# Substitutions in a nanobody designed against a TusA family sulfurtransferase

A glutamate on a helix of the target, a TusA family sulfurtransferase from the Terrabacteria group, lies against several residues of the nanobody's CDR2. Beside it runs a target strand rich in valine and leucine. All structures and binding effects here are computed, and however plausible, none has been measured.

Target sequence: MTGMTGSPPRILDLRGVGCPLNYVKCRVALDRAAPGERIEMWLDHGEPEENVPRSCEEDGIPVLLVEDSAQGYVRVVVERSEGS

Starting nanobody: QVQLVESGGGSVQAGGSLRLSCAASGKGFHPINLGWFRQAPGKEREGVAALRTLTGKTYYADSVKGRFTVSLDNAKNTVYLQMNSLKPEDTALYYCAATNSGYYVTIDPSEYGYWGQGTQVTVSA

Here is the predicted structure of the unmutated complex.
């Protein structure tokens, strides 16, 4: 991963958390974040890696990165948008 | 290893059509933008069309709007470029590209990290 700028993302570890609770936790974390703040989620493969990024983009939350980690989870970086 | 393989290039008379395909493969590959780029001899590589995989949103260079359409078949991991009303100035080596990062759909080549080998499109007057 290269080219990301700004503040380091805050980690939200969602391994072991299934849908839809993982997305609920994502939204709670974003609600508490400052506009423009980034959150890096750690998701299980399968349903979480497919549904959480899609749900973010459907709700207008930009998904900035999706990448497998060497440790076997999926890294997904999102950003708290303006206007909330 | 991520691989992007273009096909569908060829020669066509002005006013004709071609459809390019790009098969994407690779373990753990999560593209969020897929794009088509082109390079004519002696010119810089330029963006043609791109698609945001999560939303289906598209973006086109002004020179191809209304003539070219980018689309994605998720079941086949294949992105297409339908090129209609082709002009001699569309002659170029066409590249498929992908990235797993970025804010928005973009045709900026500097944002893309994975590239195919290219397929030649030649449009004769």
């Amino acid at each position: 991963m290269t080219g990301m700028t700004g503040s380091p993302p805050r980690i939200l570890d969602l391994r072991g958390v299934g849908c839809p609770l993982n997305y609920v936790k994502c939204r709670v974390a974003l609600d508490r974040a400052a506009p423009g703040e980034r959150i890096e989620m750690w998701l299980d493969h399968g349903e979480p890696e497919e549904n959480v990024p899609r749900s973010c983009e459907e709700d207008g939350i930009p998904v900035l990165l999706v990448e497998d980690s060497a440790q076997g989870y999926v890294r997904v970086v999102v950003e708290r948008s303006e206007g909330s | 290893q991520v691989q992007l393989v273009e096909s569908g290039g060829g020669s066509v008379q002005a006013g004709g059509s071609l459809r390019l395909s790009c098969a994407a493969s690779g373990k753990g590959f999560h593209p969020i933008n897929l794009g088509w780029f082109r390079q004519a001899p002696g010119k810089e590589r330029e963006g043609v069309a791109a698609l945001r995989t999560l939303t289906g949103k598209t973006y086109y260079a002004d020179s191809v709007k209304g003539r070219f359409t980018v689309s994605l078949d998720n079941a086949k991991n294949t992105v297409y470029l339908q090129m209609n009303s082709l002009k001699p100035e569309d002659t170029a080596l066409y590249y498929c590209a992908a990235t797993n990062s970025g804010y928005y759909v973009t045709i900026d080549p500097s944002e893309y990290g994975y590239w195919g080998q290219g397929t030649q499109v030649t449009v004769s007057a």

Numbering is sequential along each chain and follows no antibody scheme. Initially, binder Arg52, Leu54 and Thr55 surround that glutamate, Glu57. In CDR3, Asn100 and Gly102 pair with the target strand and Tyr103 reaches target Arg38 and Glu79, while His30 in CDR1 meets target Val66 and Asp68.

Substitutions are always in the binder. Each mutant is built on and compared with the baseline, the best design so far, beginning with the starting nanobody.

## Leu34→Met and Tyr103→Glu

Leu34→Met with Tyr103→Glu is predicted to reduce affinity sharply relative to the baseline. Leu34 has no stable target contact, whereas Tyr103 hydrogen-bonds to target Arg38 and Glu79 and rests against Leu64. The mutant cannot be placed reliably on the target. A new carboxylate near Glu79 may be unfavorable, but neither substitution is isolated.

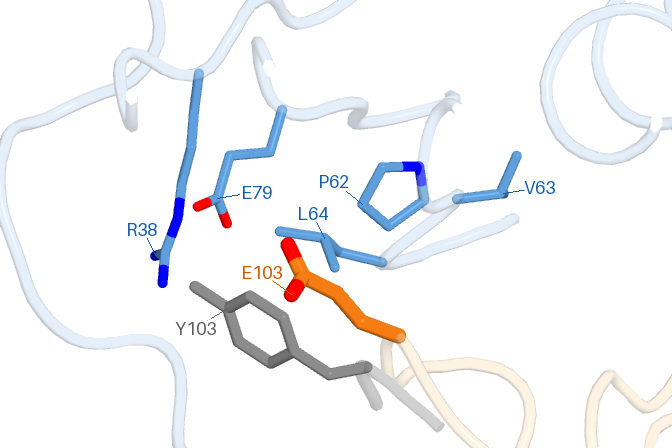
Tyr103→Glu overlaid on the baseline pose near target Arg38, Leu64 and Glu79, with the old side chain gray, the new one orange and target residues blue. Each close-up shows one of several predicted models, with close polar atoms joined by dashes; the text goes by what most predictions agree on, which may be fewer bonds.

## Gly102→Trp

With Gly102→Trp in place, the binder appears to underperform the baseline badly. Gly102 hydrogen-bonds backbone to backbone with target Leu64, and the mutant has no dependable binding geometry. So close an approach probably leaves little room for a side chain.

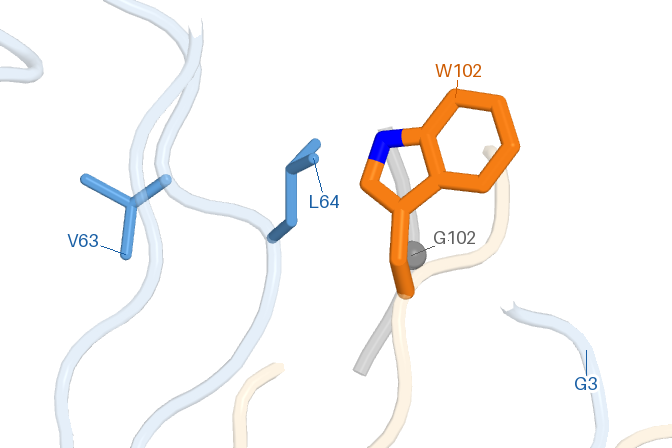
Gly102→Trp beside target Val63 and Leu64.

## His30→Arg and Leu54→Gly

Once His30→Arg and Leu54→Gly are introduced, the nanobody becomes a much weaker binder in the model. His30 hydrogen-bonds to target Asp68 and lies against Val66, and Leu54 covers target Pro53, Glu57 and Val63. Glycine offers no such cover, but with both changed and the pose uncertain, the loss cannot be apportioned.

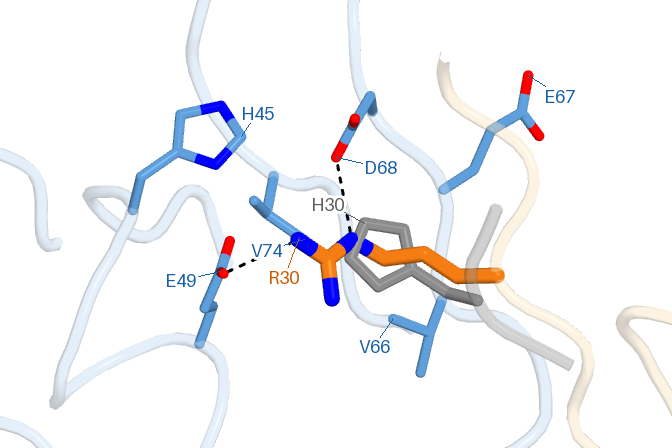
His30→Arg near target Glu49, Val66 and Asp68.

## Asn100→Trp and Tyr103→Trp

Given Asn100→Trp and Tyr103→Trp, the mutant is expected to fall far short of the baseline. Asn100 anchors CDR3 to the backbone of target Val66 through both its main chain and its side chain. Tryptophan lacks that small amide, and also Tyr103's hydroxyl. Either loss, or the added bulk, could explain why no convincing complex emerges.

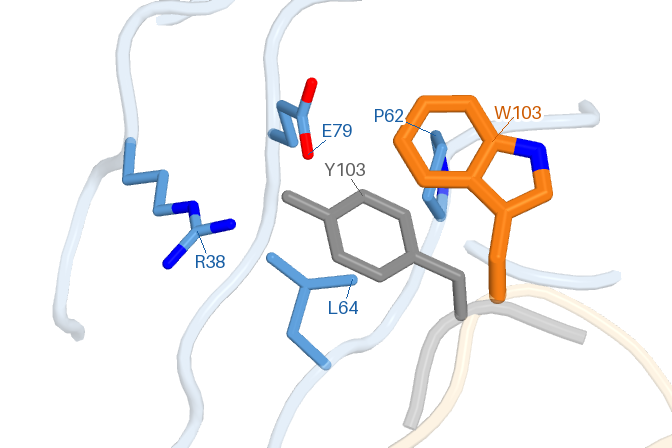
Tyr103→Trp near target Arg38, Leu64 and Glu79.

## Leu54→Gly and Asn100→Ser

Computationally, the binder carrying Leu54→Gly and Asn100→Ser binds far less favorably than the baseline. Its position on the target is unresolved. Glycine removes the packing on target Pro53 and Val63, and serine may be too short to replace asparagine at the Val66 backbone.

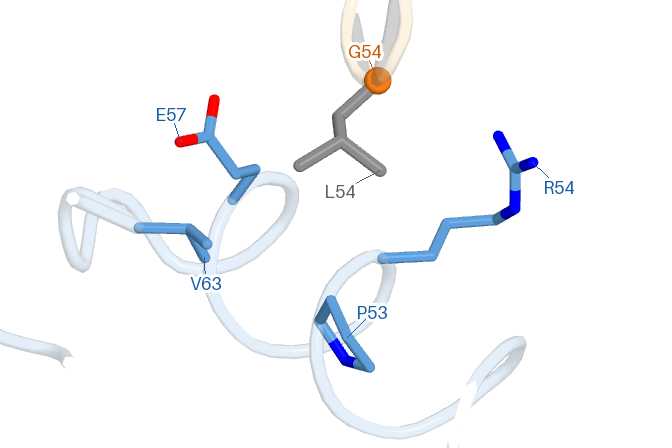
Leu54→Gly overlaid on the baseline pose near target Pro53, Glu57 and Val63.

## Tyr103→Ile

Tyr103→Ile is predicted to lower affinity greatly, and it leaves no trustworthy pose. Isoleucine is nonpolar enough for target Leu64 but cannot hydrogen-bond to Arg38 or Glu79. This baseline, at least, seems to depend on the tyrosine's contacts.

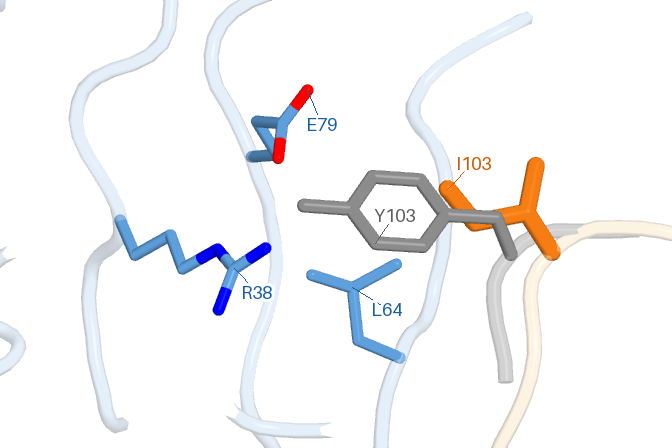
Tyr103→Ile near target Arg38, Leu64 and Glu79.

## Leu54→Gln

With Leu54→Gln in place, the binder appears to trail the baseline by a wide margin. No clear pose replaces the one in which leucine lies against target Pro53, Val63 and Glu57. Glutamine is similar in size but polar, suggesting that this patch needs a hydrophobic partner, consistent with both Leu54→Gly mutants.

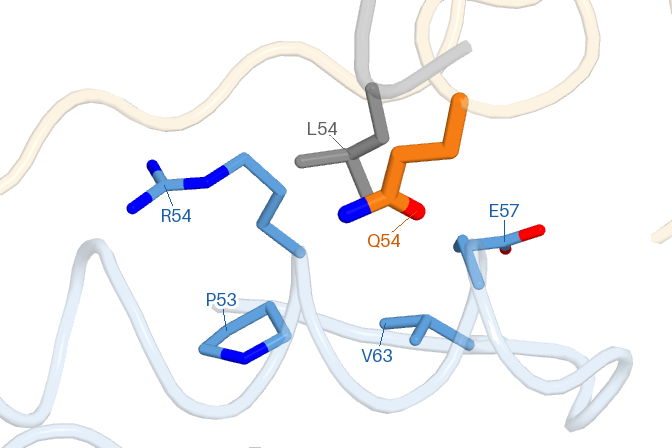
Leu54→Gln near target Pro53, Arg54, Glu57 and Val63.

## Thr55→Arg

Once Thr55→Arg is introduced, the nanobody is modelled as a weaker binder. Thr55 rests on target Glu57, and Glu58 is nearby, so a positive charge looks complementary. The mutant nevertheless has no reliable pose, and the contacts do not explain why.

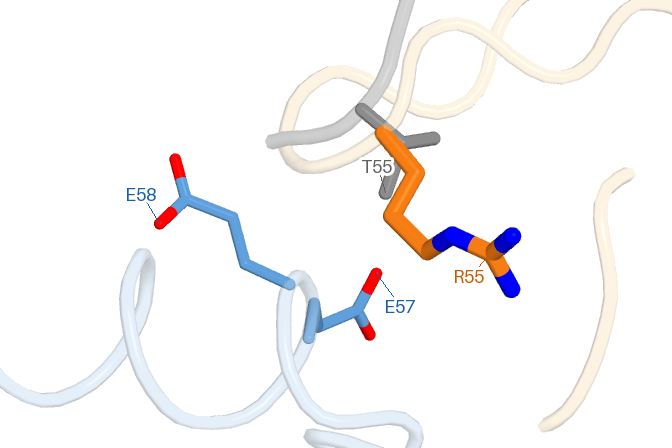
Thr55→Arg beside target Glu57 and Glu58.

## Ile32→Arg and Tyr103→Ser

Given Ile32→Arg and Tyr103→Ser, the mutant is expected to bind far less well than the baseline. Ile32 only grazes target Val63, Leu64 and Val66, a nonpolar setting probably ill suited to arginine. Serine also gives up the tyrosine's reach toward Arg38 and Glu79. The pose is indeterminate, and either change may contribute.

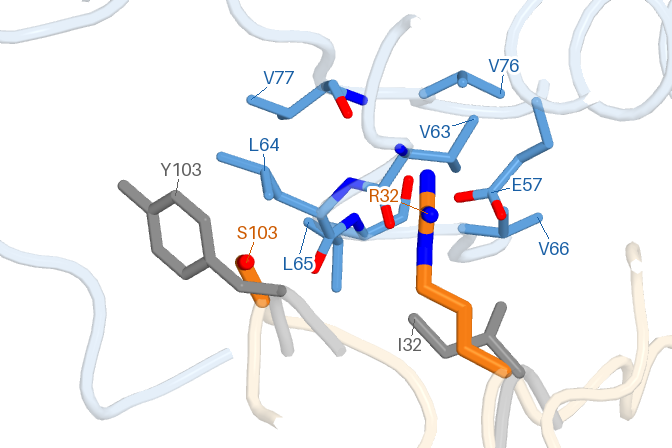
Ile32→Arg and Tyr103→Ser overlaid on the baseline pose near target Val63, Leu64, Leu65 and Val66.

## Gly102→Lys

In the computation, the binder carrying Gly102→Lys compares very unfavorably with the baseline. The backbone pairing with target Leu64 gives way to an uncertain pose. Flexible lysine fares poorly just as rigid tryptophan does, suggesting a need for glycine's small size or backbone freedom.

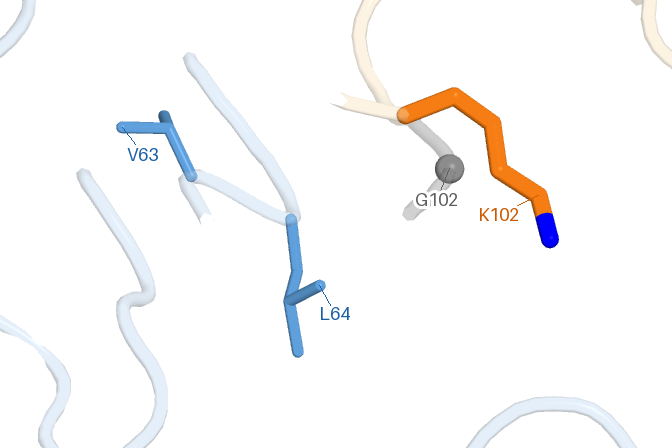
Gly102→Lys beside target Val63 and Leu64.

## Thr55→His and Tyr103→Val

Thr55→His with Tyr103→Val is predicted to weaken binding severely, with no well-defined complex. Valine, like isoleucine, lacks the tyrosine's hydrogen bonds to target Arg38 and Glu79, which might suffice as an explanation. The separate effect of histidine beside target Glu57 is unknown.

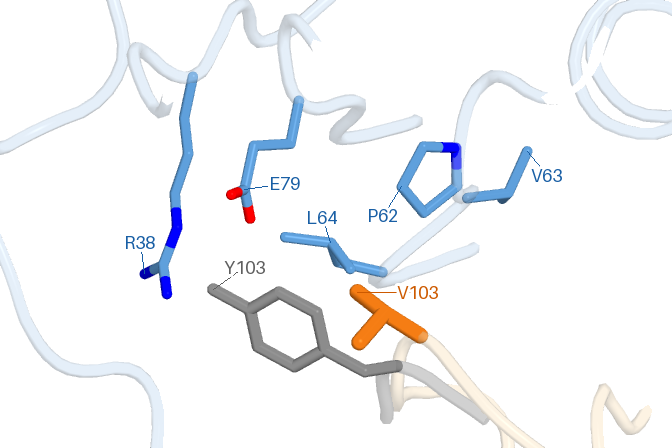
Tyr103→Val overlaid on the baseline pose near target Arg38, Leu64 and Glu79.

## His30→Ile

With His30→Ile in place, the binder appears to underperform the baseline, and its placement is doubtful. Isoleucine could in principle pack against target Val66, but it cannot reproduce the hydrogen bond to Asp68, which probably matters here. The starting nanobody is still the baseline.

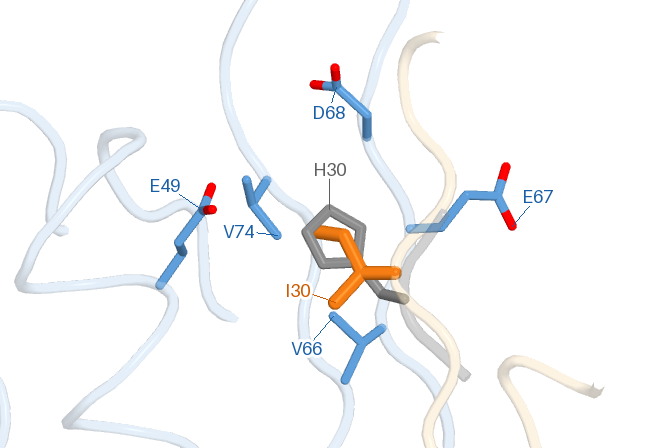
His30→Ile near target Val66, Glu67 and Asp68.

## Gly28→Arg and Ile32→Leu

Once Gly28→Arg and Ile32→Leu are introduced, the nanobody becomes a tighter binder by prediction. Whereas Gly28 scarcely reaches target Asp68, arginine forms salt bridges with Asp68 and Glu49 and hydrogen-bonds to His45. Leucine turns a marginal contact into packing along target Val63, Leu64, Leu65 and Val66. Charge pairing and hydrophobic fit may both help, and both substitutions enter the baseline.

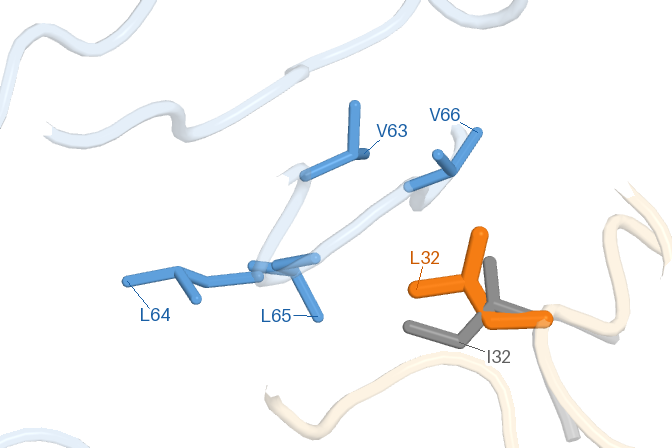
Ile32→Leu against target Val63, Leu64, Leu65 and Val66.

## Thr55→Ile

Given Thr55→Ile, the mutant is expected to surpass the baseline. In this background threonine only brushes target Glu57, while isoleucine lies against both Glu57 and Glu58. Together with the arginine result, this suggests that covering the glutamates' aliphatic stems is more useful here than offering an opposite charge. Ile55 is carried forward.

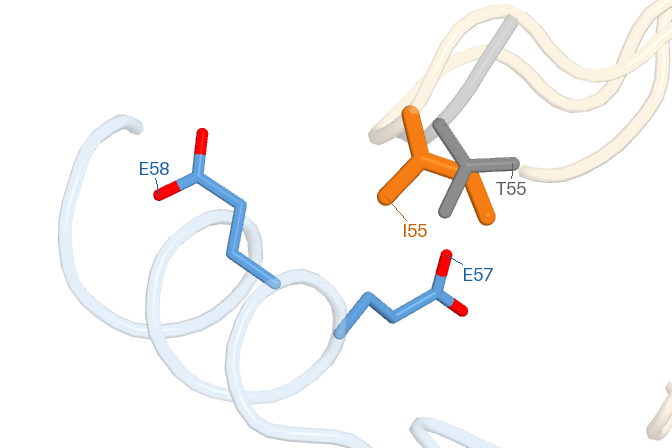
Thr55→Ile beside target Glu57 and Glu58.

## Tyr103→Ser

Computationally, the binder carrying Tyr103→Ser binds comparably to the baseline. Serine loses the hydrogen bonds to target Arg38 and Glu79 and just skims Pro62, Val63 and Leu64. Binder Arg28 also stops packing on target Asp68, and Leu32 on Leu64. The contacts do not account for this tolerance, although the improved CDR1 and CDR2 may have made the tyrosine dispensable. The baseline keeps Tyr103.

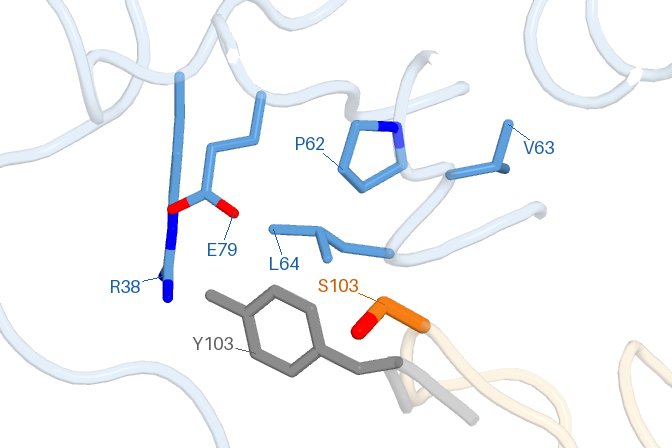
Tyr103→Ser near target Arg38, Pro62, Leu64 and Glu79.

## Arg52→Asn and Leu54→Met

Arg52→Asn with Leu54→Met is predicted to cause a large drop in affinity. Arg52 forms a salt bridge with target Glu57 and hydrogen-bonds to the Val63 backbone, a combination unavailable to short, neutral asparagine. Methionine preserves hydrophobicity near target Pro53, but the mutant has no credible pose and its role cannot be separated.

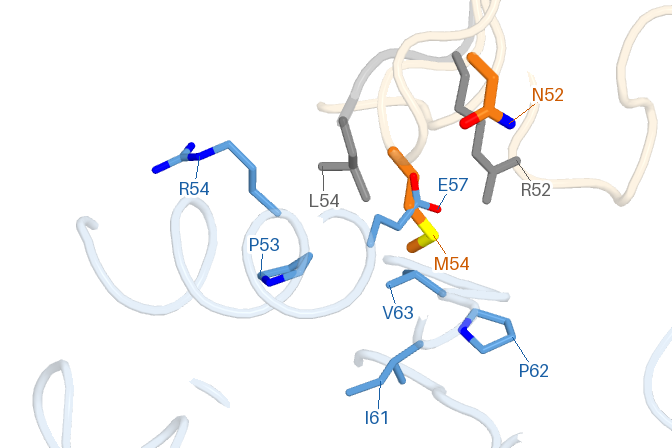
Arg52→Asn and Leu54→Met overlaid on the baseline pose near target Pro53, Glu57 and Val63.

## Arg52→Tyr

With Arg52→Tyr in place, the binder appears to lag far behind the baseline and cannot be positioned with confidence. Tyrosine is long and can donate a hydrogen bond, but it is uncharged. As with asparagine, losing the link from target Glu57 to the Val63 backbone is the likely cost.

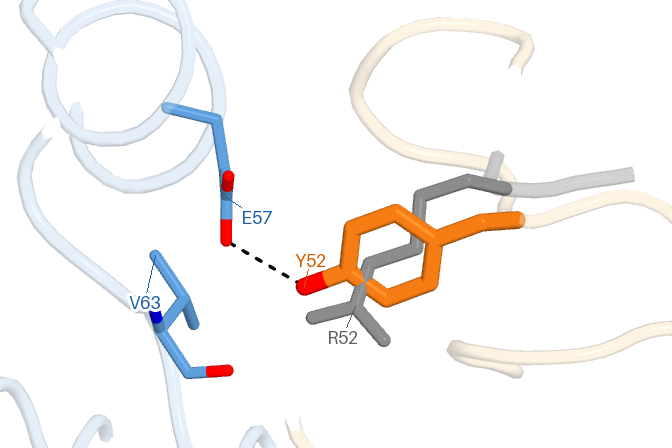
Arg52→Tyr near target Glu57 and Val63.

## Arg28→Ile

Once Arg28→Ile is introduced, the nanobody becomes a weaker binder in the model. Isoleucine still rests on target Asp68 but loses the salt bridges to Glu49 and Asp68 and the hydrogen bond to His45. Binder Leu32 also loses its packing on target Leu64. Arginine's polar contacts therefore seem to contribute in their own right, and it is retained.

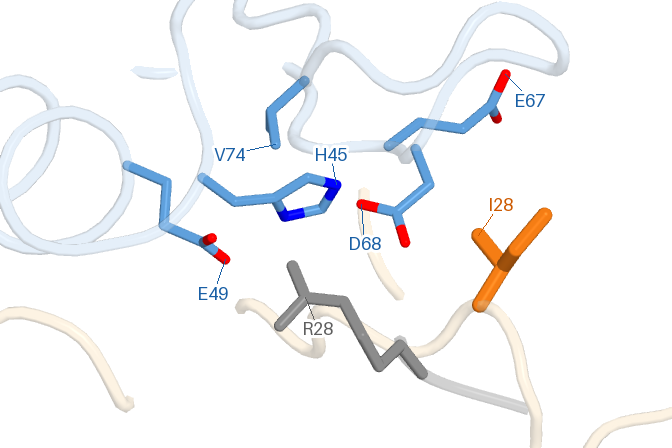
Arg28→Ile near target His45, Glu49 and Asp68.

## Ser101→Gln and Tyr103→Arg

Given Ser101→Gln and Tyr103→Arg, the mutant is expected to outdo the baseline. Glutamine packs against target Leu65, which serine hardly reaches. Arginine keeps the tyrosine's packing on target Pro62 and Leu64 and forms a salt bridge with Glu79, though it brings a like charge close to Arg38. Binder Leu32 no longer packs on Leu64. The new contacts apparently outweigh these costs, but neither substitution can be credited alone. Both are kept.

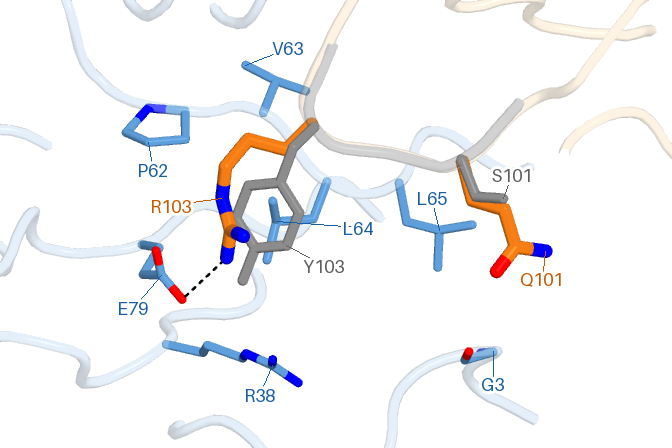
Ser101→Gln and Tyr103→Arg near target Arg38, Leu64, Leu65 and Glu79.

## The resulting design

The best design overall combines Gly28→Arg, Ile32→Leu, Thr55→Ile, Ser101→Gln and Tyr103→Arg. It is predicted to bind far better than the starting nanobody, with a confidently modelled interface.

Final nanobody: QVQLVESGGGSVQAGGSLRLSCAASGKRFHPLNLGWFRQAPGKEREGVAALRTLIGKTYYADSVKGRFTVSLDNAKNTVYLQMNSLKPEDTALYYCAATNQGRYVTIDPSEYGYWGQGTQVTVSA

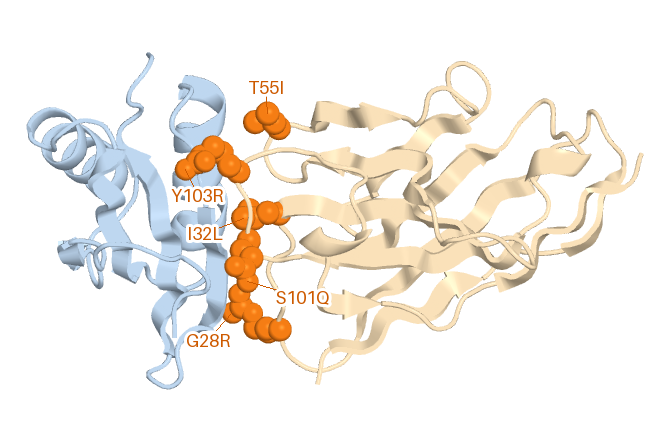
The whole final complex, with the target pale blue, the binder pale orange and side chains that differ from the start as orange spheres.

## What the target favors

Along the target's Leu64 to Val66 strand, the predictions favor backbone pairing through binder Gly102 and Asn100, although Asn100 is never varied alone. Leu32 and Gln101 add side-chain packing, each introduced alongside another change.

The acidic residues on either side favor specific polar partners: binder Arg52 for target Glu57, Arg28 for Glu49 and Asp68, and His30 for Asp68. Nonpolar side chains are preferred against the helix, with binder Leu54 over target Pro53 and Val63, and Ile55 on Glu57. Binder position 103 depends on context. Its tyrosine seems important in the starting design, while the improved interface tolerates serine and accommodates arginine beside target Glu79.

The predictions argue against large side chains at binder position 102, glycine or glutamine at 54, and removing the arginines at 28 and 52 or the histidine at 30. They also disfavor arginine at 55, so a nearby glutamate is not by itself a reason to add positive charge.